Antibody Fv designs against an excisionase-family DNA-binding protein

The starting design is an antibody Fv modelled on a DNA binding domain-containing protein of the excisionase family from Alphaproteobacteria. All structures and binding effects here are predictions, and experiments might show otherwise.

Target: MTDFNKTQSPIAVSPNEAARLAGVGRTTLYAALATGELKSLKIGTRRLIKVTAIHDWLQLNEQRNGG

Starting design: VH: QVQLVQSGAEVKKPGSSVKVSCKASGYTFDEYNYSWVRQAPGQGLEYLGIILPEFDVANYNEKFKGRVTITADKSTSTAYMELSSLRSEDTAVYYCARQEGFDSYLYGEEQVWGQGTMVTVSS VL: DVVMTQSPLSLPVTLGQPASISCRSSQSLLRYNGDNQLYWFQQRPGQSPRRLIYKGSNRDSGVPDRFSGSGSGTDFTLKISRVEAEDVGVYYCMQQLQLPLTFGQGTKLEIK

The two are predicted to dock like this:
């Protein structure tokens, strides 16, 4: 396995990047932020979403839909 | 003190538009989100939409089929709701309400409602 | 859309007696993190709505302890242990699981 295929992923991303990573539209992502289903944090003036929060959000939605 | 003050009552003709303002004071405006809710005479509460001022993003109740526009002006700490193509069924009191901010998972914040704006649509 | 159904719609109560209002949702309001996305509001005559209970059972600041919320999933209850004259008004449940936010029809509480 070569190291050039392994890049350091960001731990937290912008809301637009979170939508792309999750494979959802921006409307869906901002609705989840608005209802509090998707957690975020603010550092300085930037609103960030932890990659772990995206995974948890997708997993919770999978359980709800599959349940 | 924390409050939301709405613009005054309006009387409109069918087919026209109305724009209601909701001015925030006593706190940092864009740390919170703002919903708009209406109440027809003798009726319950109906959600129109929400504005997220930090991102200048709004979400709308599809029942209004693009007739509603919700905006925010950070420089004046004011949220707006505009309803177009007015009908007599749009006669209602229109409320703005401060919703919890994005950090609300940390603690429950005091919810704040405006005093309401009566909009009467009559021919 | 999530449909919220309240009962009763009219609730006459004697001063000092308990009152109970039921709210049922068309789908579970329980997030897998354990939070129920259910809220209770009071609207006194001529006033804006006021939140009483958030996330099913948590009382807002300044709300008297005679108000309590309970239930989970699809069935929720607001209780007033001893009704006072100032409790007259209409009570609404609301869900915040998904947009659009939706309300129950309201329960009008009156003193007999």
């Amino acid at each position: 396995m070569t190291d050039f295929n392994k890049t350091q992923s960001p731990i937290a991303v912008s809301p637009n990047e979170a939508a792309r990573l999750a494979g959802v539209g921006r409307t869906t992502l901002y609705a989840a932020l608005a209802t509090g289903e998707l957690k975020s944090l603010k550092i300085g003036t930037r609103r960030l979403i932890k990659v772990t929060a995206i995974h948890d959000w997708l997993q919770l939605n999978e359980q709800r839909n599959g349940g | 003190q924390v409050q939301l003050v709405q613009s005054g009552a309006e009387v409109k003709k069918p087919g026209s538009s109305v724009k209601v303002s909701c001015k925030a004071s006593g706190y940092t405006f864009d740390e919170y989100n703002y919903s708009w809710v209406r109440q027809a005479p003798g009726q319950g509460l109906e959600y129109l939409g929400i504005i997220l001022p930090e991102f200048d993003v709004a979400n709308y109740n599809e029942k209004f089929k693009g007739r509603v526009t919700i905006t925010a002006d950070k420089s004046t700490s004011t949220a707006y709701m505009e309803l177009s193509s007015l009908r007599s069924e749009d006669t209602a009191v229109y409320y703005c309400a401060r919703q919890e901010g994005f950090d609300s998972y940390l603690y429950g914040e005091e919810q704040v409602w405006g005093q309401g704006t009566m909009v009467t649509v009559s021919s | 859309d999530v449909v919220m159904t309240q009962s009763p719609l009219s609730l006459p109560v004697t001063l000092g007696q308990p009152a109970s209002i039921s709210c049922r949702s068309s789908q579970s309001l329980l997030r897998y993190n354990g939070d129920n996305q259910l809220y209770w509001f009071q609207q006194r005559p001529g006033q804006s709505p006021r939140r009483l209970i958030y996330k099913g059972s948590n009382r807002d600041s300044g709300v008297p302890d005679r108000f309590s919320g309970s239930g989970s999933g699809t069935d929720f209850t607001l209780k007033i242990s001893r009704v006072e004259a100032e409790d007259v008004g209409v009570y609404y449940c609301m869900q915040q699981l998904q947009l659009p936010l939706t309300f129950g029809q309201g329960t009008k509480l009156e003193i007999k």

Binder residues are marked VH or VL and numbered sequentially along each chain. In CDR-H2, VH Leu52, Phe55 and Val57 gather around target Tyr30. Target Arg47 forms salt bridges with VH Glu54 and Asp103 and lies against VH Phe55 and Phe102. The VL loops cover target Ala31 and Thr35 through Glu37, reaching across to target Leu60 and Gln63.

1. The swaps are VH Tyr32 to Phe, VH Tyr105 to Pro, VH Glu109 to Arg and VL Tyr32 to Phe. Only VL Tyr32 has firm contacts, with target Leu60 and Gln63, while VH Tyr105 grazes target Ser40. Predicted binding is essentially unchanged, and the starting design stays. VL Phe32 only brushes target Leu60 and the new VH residues make no lasting contact, suggesting that these positions contribute little here.

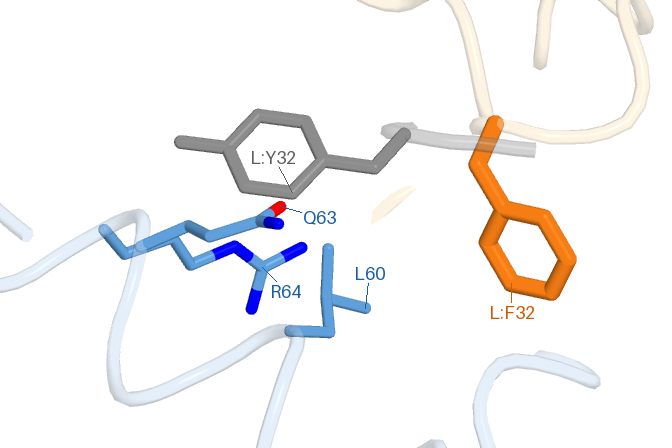
VL Tyr32 to Phe near target Leu60, Gln63 and Arg64, with the old side chain gray, the new one orange and target residues blue. The close-ups each come from a single predicted structure, whose polar contacts are dashed; only those that persist from model to model count as bonds in the text.

2. This mutant combines VH Phe55 to Val, VH Asp103 to Asn, VL Arg31 to Gln and VL Leu99 to Phe. On the target, the phenylalanine touches Pro15, Tyr30 and Arg47, the aspartate pairs with Arg47, the arginine hydrogen-bonds to the Thr35 and Gly36 backbone, and the leucine covers Ala31 and Thr35. The mutant ranks far worse and is dropped. No reliable pose emerges, so contacts cannot identify the cause.

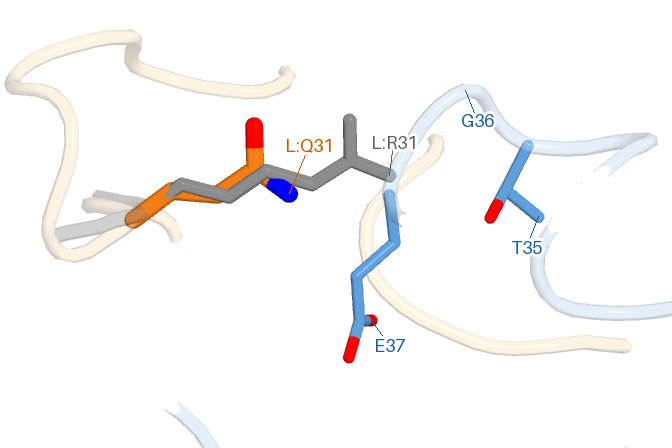
VL Arg31 to Gln, laid onto the earlier pose, beside target Thr35, Gly36 and Glu37.

3. VH Asp103 to Tyr and VL Arg31 to Leu again replace the partners of target Arg47 and the target's Thr35 and Gly36 backbone. Predicted binding is far weaker, and neither swap is kept. The placement is too uncertain to read. Losing a salt bridge and backbone hydrogen bonds is a plausible cause, but the two effects cannot be separated.

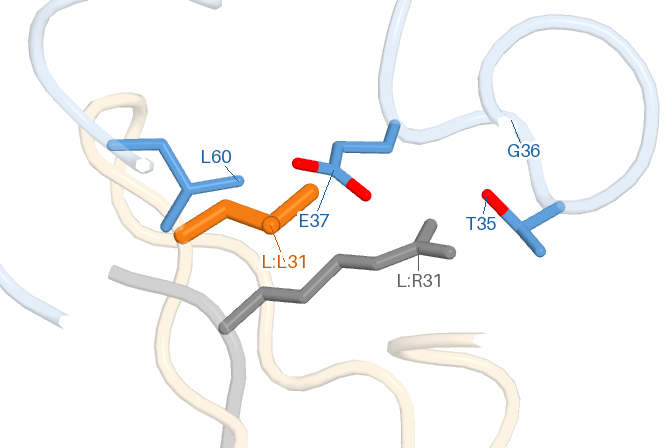
VL Arg31 to Leu beside target Thr35, Gly36, Glu37 and Leu60.

4. VH Phe102 to Glu replaces a ring resting on target Leu33 and Arg47, and VL Leu99 to Phe enlarges the side chain over target Ala31 and Thr35. This is a poorer predicted binder and is set aside. The pose shifts, with VH Glu102 against target Lys39 and VL Phe99 against target Thr35. VH Asp103 trades target Arg47 for Lys50, and VH Leu52 leaves target Tyr30. Either charge in a hydrophobic spot or added bulk could drive the shift.

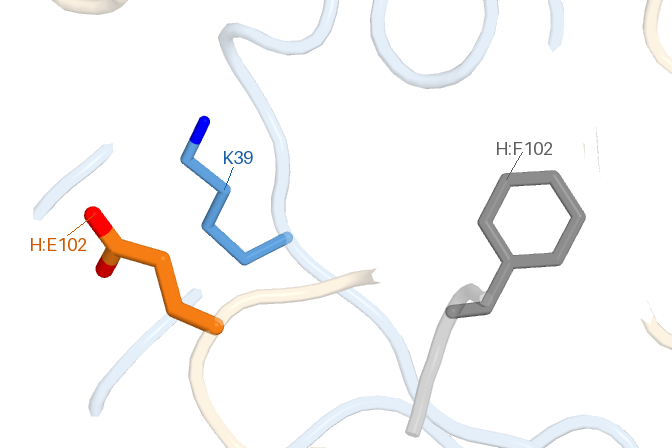
VH Phe102 to Glu near target Lys39, with the old binder laid onto the new pose.

5. VH Val57 to Glu changes one neighbour of target Tyr30. Predicted binding is stronger, making this the best design so far. The glutamate still lies against the ring and also reaches target Arg26, forming a salt bridge that probably explains the gain.

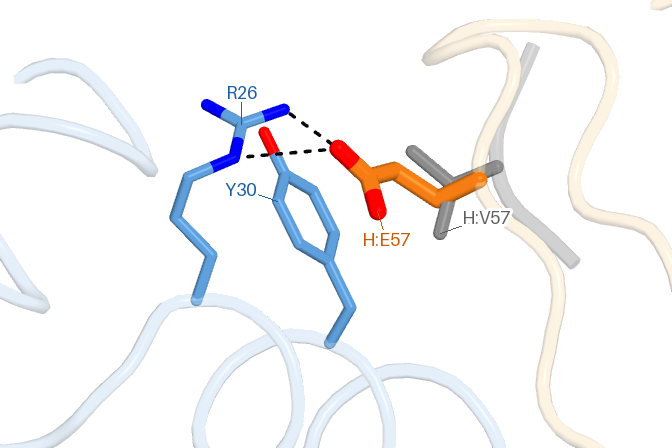
VH Val57 to Glu with target Arg26 and Tyr30.

6. VH Phe55 to Gln puts an amide where a ring touches target Pro15, Tyr30 and Arg47. The mutant ranks worse than the best design so far and is not kept. Glutamine touches and hydrogen-bonds to target Tyr30 but loses the other two contacts. The lost packing apparently outweighs the polar gains, which include a salt bridge from VH Glu54 to target Lys42.

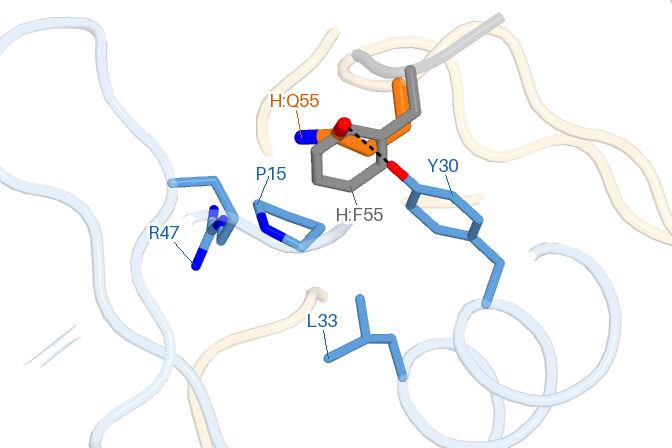
VH Phe55 to Gln among target Pro15, Tyr30, Leu33 and Arg47.

7. VH Phe55 to Gln, at the same patch, now comes with VL Tyr32 to Arg, where the tyrosine leans on target Leu60. The result is a far poorer predicted binder, so mutant 5 stands. VH Gln55 contacts only target Tyr30, without the hydrogen bond, while VL Arg32 touches target Leu60 and hydrogen-bonds to target Gln63. Comparison with mutant 6 suggests that the arginine adds a cost here, perhaps by sitting next to the positive VL Arg31.

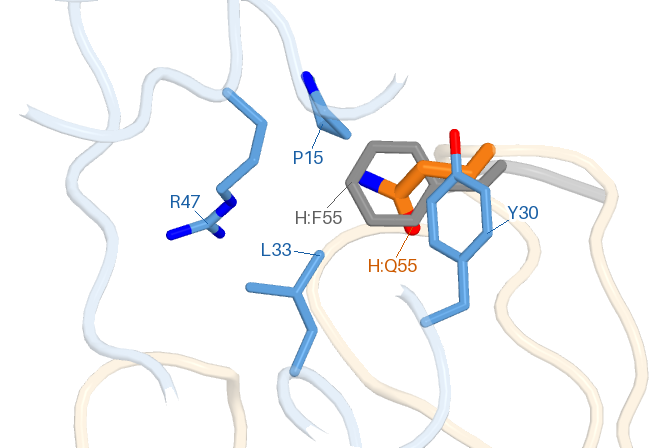
VH Phe55 to Gln with target Pro15, Tyr30, Leu33 and Arg47.

8. VL Leu99 to Ile moves the branch point of the side chain over target Ala31 and Thr35. Predicted binding is weaker, and leucine stays. Isoleucine touches the same two residues, so the contacts do not explain the loss; exact shape may matter against this helix.

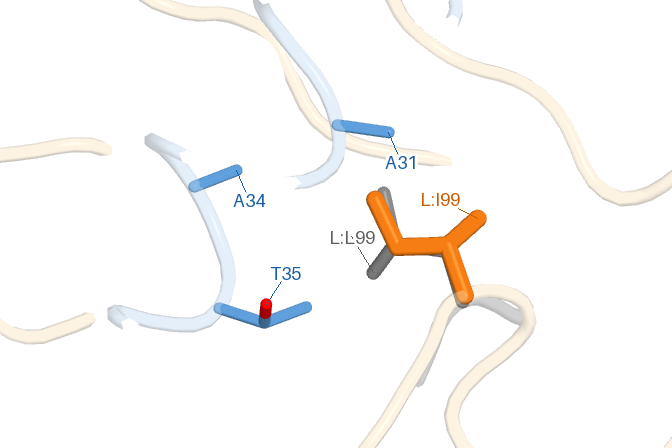
VL Leu99 to Ile against target Ala31, Ala34 and Thr35.

9. VL Arg31 to Gly is paired with VL Tyr32 to Arg. The old arginine bonds to the target's Thr35 and Gly36 backbone and touches its Glu37, and the tyrosine rests on target Leu60. The pair ranks better and is carried forward. VL Arg32 now hydrogen-bonds to the target Gly36 backbone, makes a backbone hydrogen bond with target Glu37 and lies along target Glu37 and Lys39. VL Leu30 gains a backbone hydrogen bond to target Arg64, and VL Leu97 meets target Glu37 and Arg64. Small, flexible glycine may let CDR-L1 settle differently, which would fit the contrast with mutant 7.

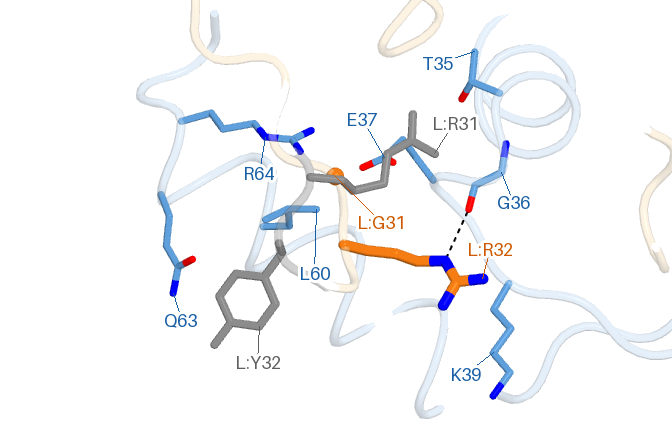
VL Arg31 to Gly and VL Tyr32 to Arg near target Gly36, Glu37, Lys39, Leu60 and Arg64.

10. The swaps are VH Asn33 to His, at a position without stable contact, and VH Asn59 to Gln, at one that skims target Thr27 and Ala31. Predicted binding weakens, and both are discarded. VH His33 reaches target Ala34, while VH Gln59 touches target Ala31 and hydrogen-bonds to the target Thr27 backbone. These added contacts leave the decline unexplained.

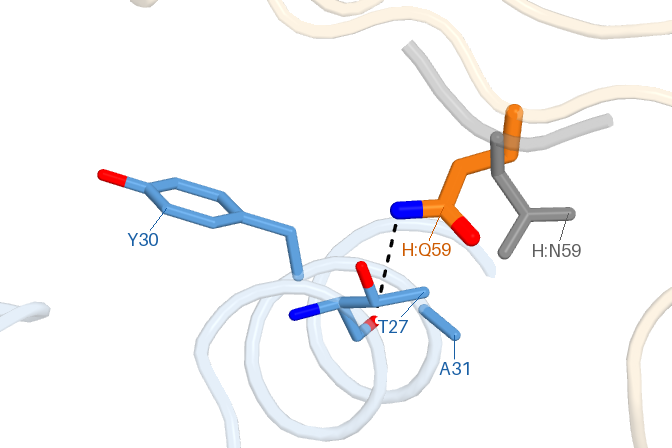
VH Asn59 to Gln beside target Thr27, Tyr30 and Ala31.

11. This mutant carries VH Leu52 to Met, VH Phe55 to Gln, VL Leu30 to Glu and VL Gln96 to Lys. Beforehand, VH Leu52 touches target Tyr30 and Ala34, VH Phe55 covers target Pro15, Tyr30 and Arg47, the VL Leu30 backbone bonds to target Arg64, and VL Gln96 grazes target Ala34 and Thr35. It is a better predicted binder and becomes the best design so far. VH Met52 keeps target Tyr30, and the swapped VL positions keep their contacts. As in mutant 6, VH Gln55 hydrogen-bonds to target Tyr30 and VH Glu54 pairs with target Lys42, but now the glutamine also retains target Arg47. That difference may help, though no single swap can be credited.

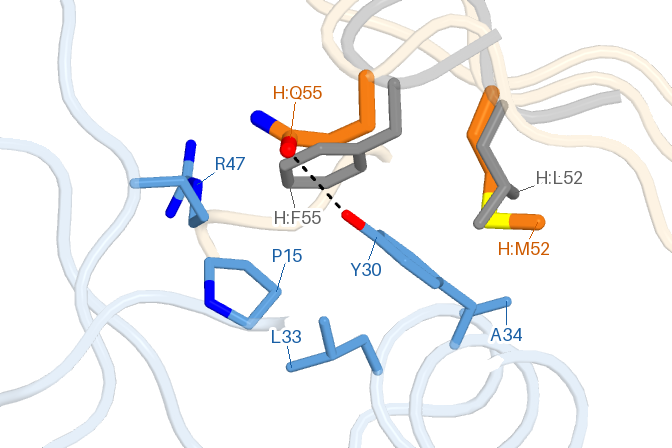
VH Phe55 to Gln and VH Leu52 to Met with target Pro15, Tyr30, Leu33, Ala34 and Arg47.

12. The swaps are VH Phe102 to Trp, VH Asp103 to Asn, VL Gly31 to Lys and VL Leu97 to Val. The old VH pair holds target Arg47, with the ring also on target Leu33. VL Leu97 lies against target Glu37 and Arg64, which the glycine only brushes. The mutant ranks far worse and is dropped. It has no dependable pose, but like mutants 2 and 3 it removes the VH Asp103 charge, a likely shared cause.

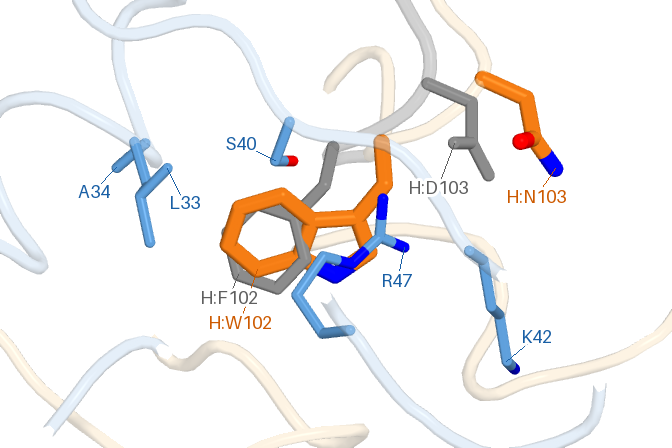
VH Phe102 to Trp and VH Asp103 to Asn near target Leu33, Lys42 and Arg47.

13. VH Glu57 to Val restores the starting residue where glutamate pairs with target Arg26 and touches target Tyr30. Predicted binding is about the same, so glutamate stays. Valine keeps the ring contact and loses the salt bridge, while VH Met52 gains target Ala34. The bridge seems less important than in mutant 5, or the new packing offsets its loss.

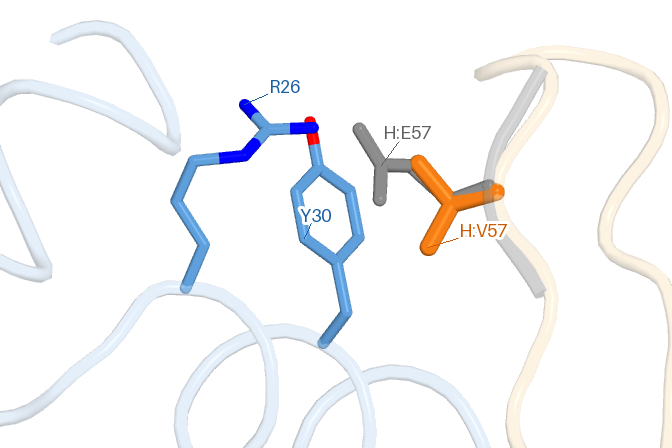
VH Glu57 to Val with target Arg26 and Tyr30.

14. The same VH Glu57 to Val swap is joined by VL Arg32 to Tyr, where arginine engages target Gly36, Glu37 and Lys39. The mutant ranks about level with the best design so far, which is retained. Tyrosine keeps the contacts with target Glu37 and Lys39, backbone hydrogen bond included. Hydrogen bonds to target Gly36 and Arg64 disappear, while VH Met52 and VL Lys96 settle against target Ala34 and Thr35 respectively. This suggests that the CDR-L1 arrangement beside VL Gly31 does not require arginine.

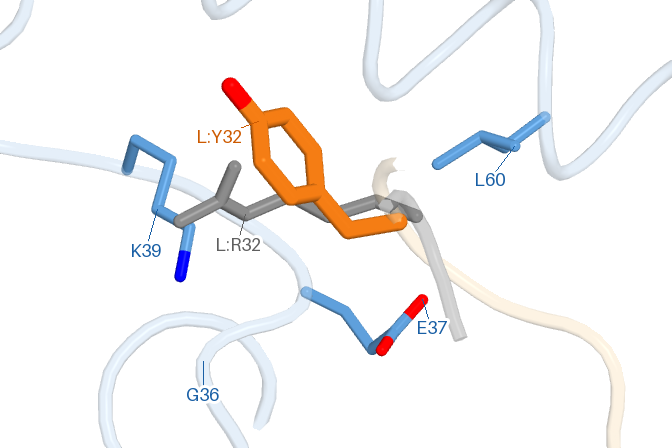
VL Arg32 to Tyr beside target Gly36, Glu37, Lys39 and Leu60.

15. VL Leu97 to Ile reshapes the side chain against target Glu37 and Arg64. Predicted binding hardly moves, and leucine is kept. Isoleucine makes the same contacts, so this site appears more tolerant of branching than VL position 99.

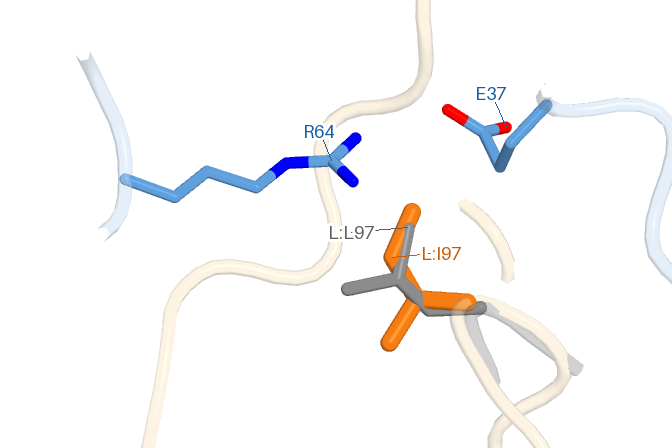
VL Leu97 to Ile with target Glu37 and Arg64.

The best design overall is mutant 11, a far better predicted binder than the start, with a confidently modelled interface. It carries VH Met52, Gln55 and Glu57, and VL Glu30, Gly31, Arg32 and Lys96.

Final design: VH: QVQLVQSGAEVKKPGSSVKVSCKASGYTFDEYNYSWVRQAPGQGLEYLGIIMPEQDEANYNEKFKGRVTITADKSTSTAYMELSSLRSEDTAVYYCARQEGFDSYLYGEEQVWGQGTMVTVSS VL: DVVMTQSPLSLPVTLGQPASISCRSSQSLEGRNGDNQLYWFQQRPGQSPRRLIYKGSNRDSGVPDRFSGSGSGTDFTLKISRVEAEDVGVYYCMQKLQLPLTFGQGTKLEIK

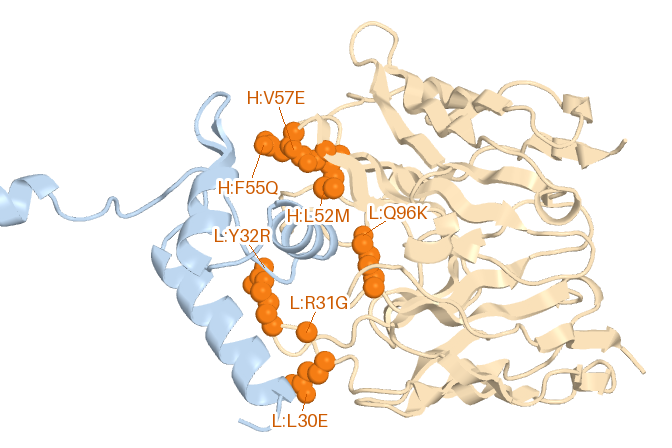
The final complex, with the target pale blue, the binder pale orange and side chains that differ from the start as orange spheres.

The predictions favor a binder that surrounds target Arg47 with acids at VH 54 and 103 and a hydrophobic ring at VH 102, although none of these positions is tested alone. Around target Tyr30, they favor a hydrophobic side chain at VH 52 and Glu at VH 57, where Val does about as well in the final design. At VH 55, Phe beats Gln as a lone swap, and Gln is favored only together with the other swaps of mutant 11.

On the VL side, the predictions favor Gly31 followed by Arg or Tyr along target Glu37 and Lys39, Leu or Ile at VL 97, and Leu at VL 99. They argue against removing the VH Asp103 charge, placing arginines at both VL 31 and 32, putting Ile at VL 99, or combining Glu at VH 102 with Phe at VL 99. Enlarging VH 33 and 59 together is also disfavored, even though it adds contacts.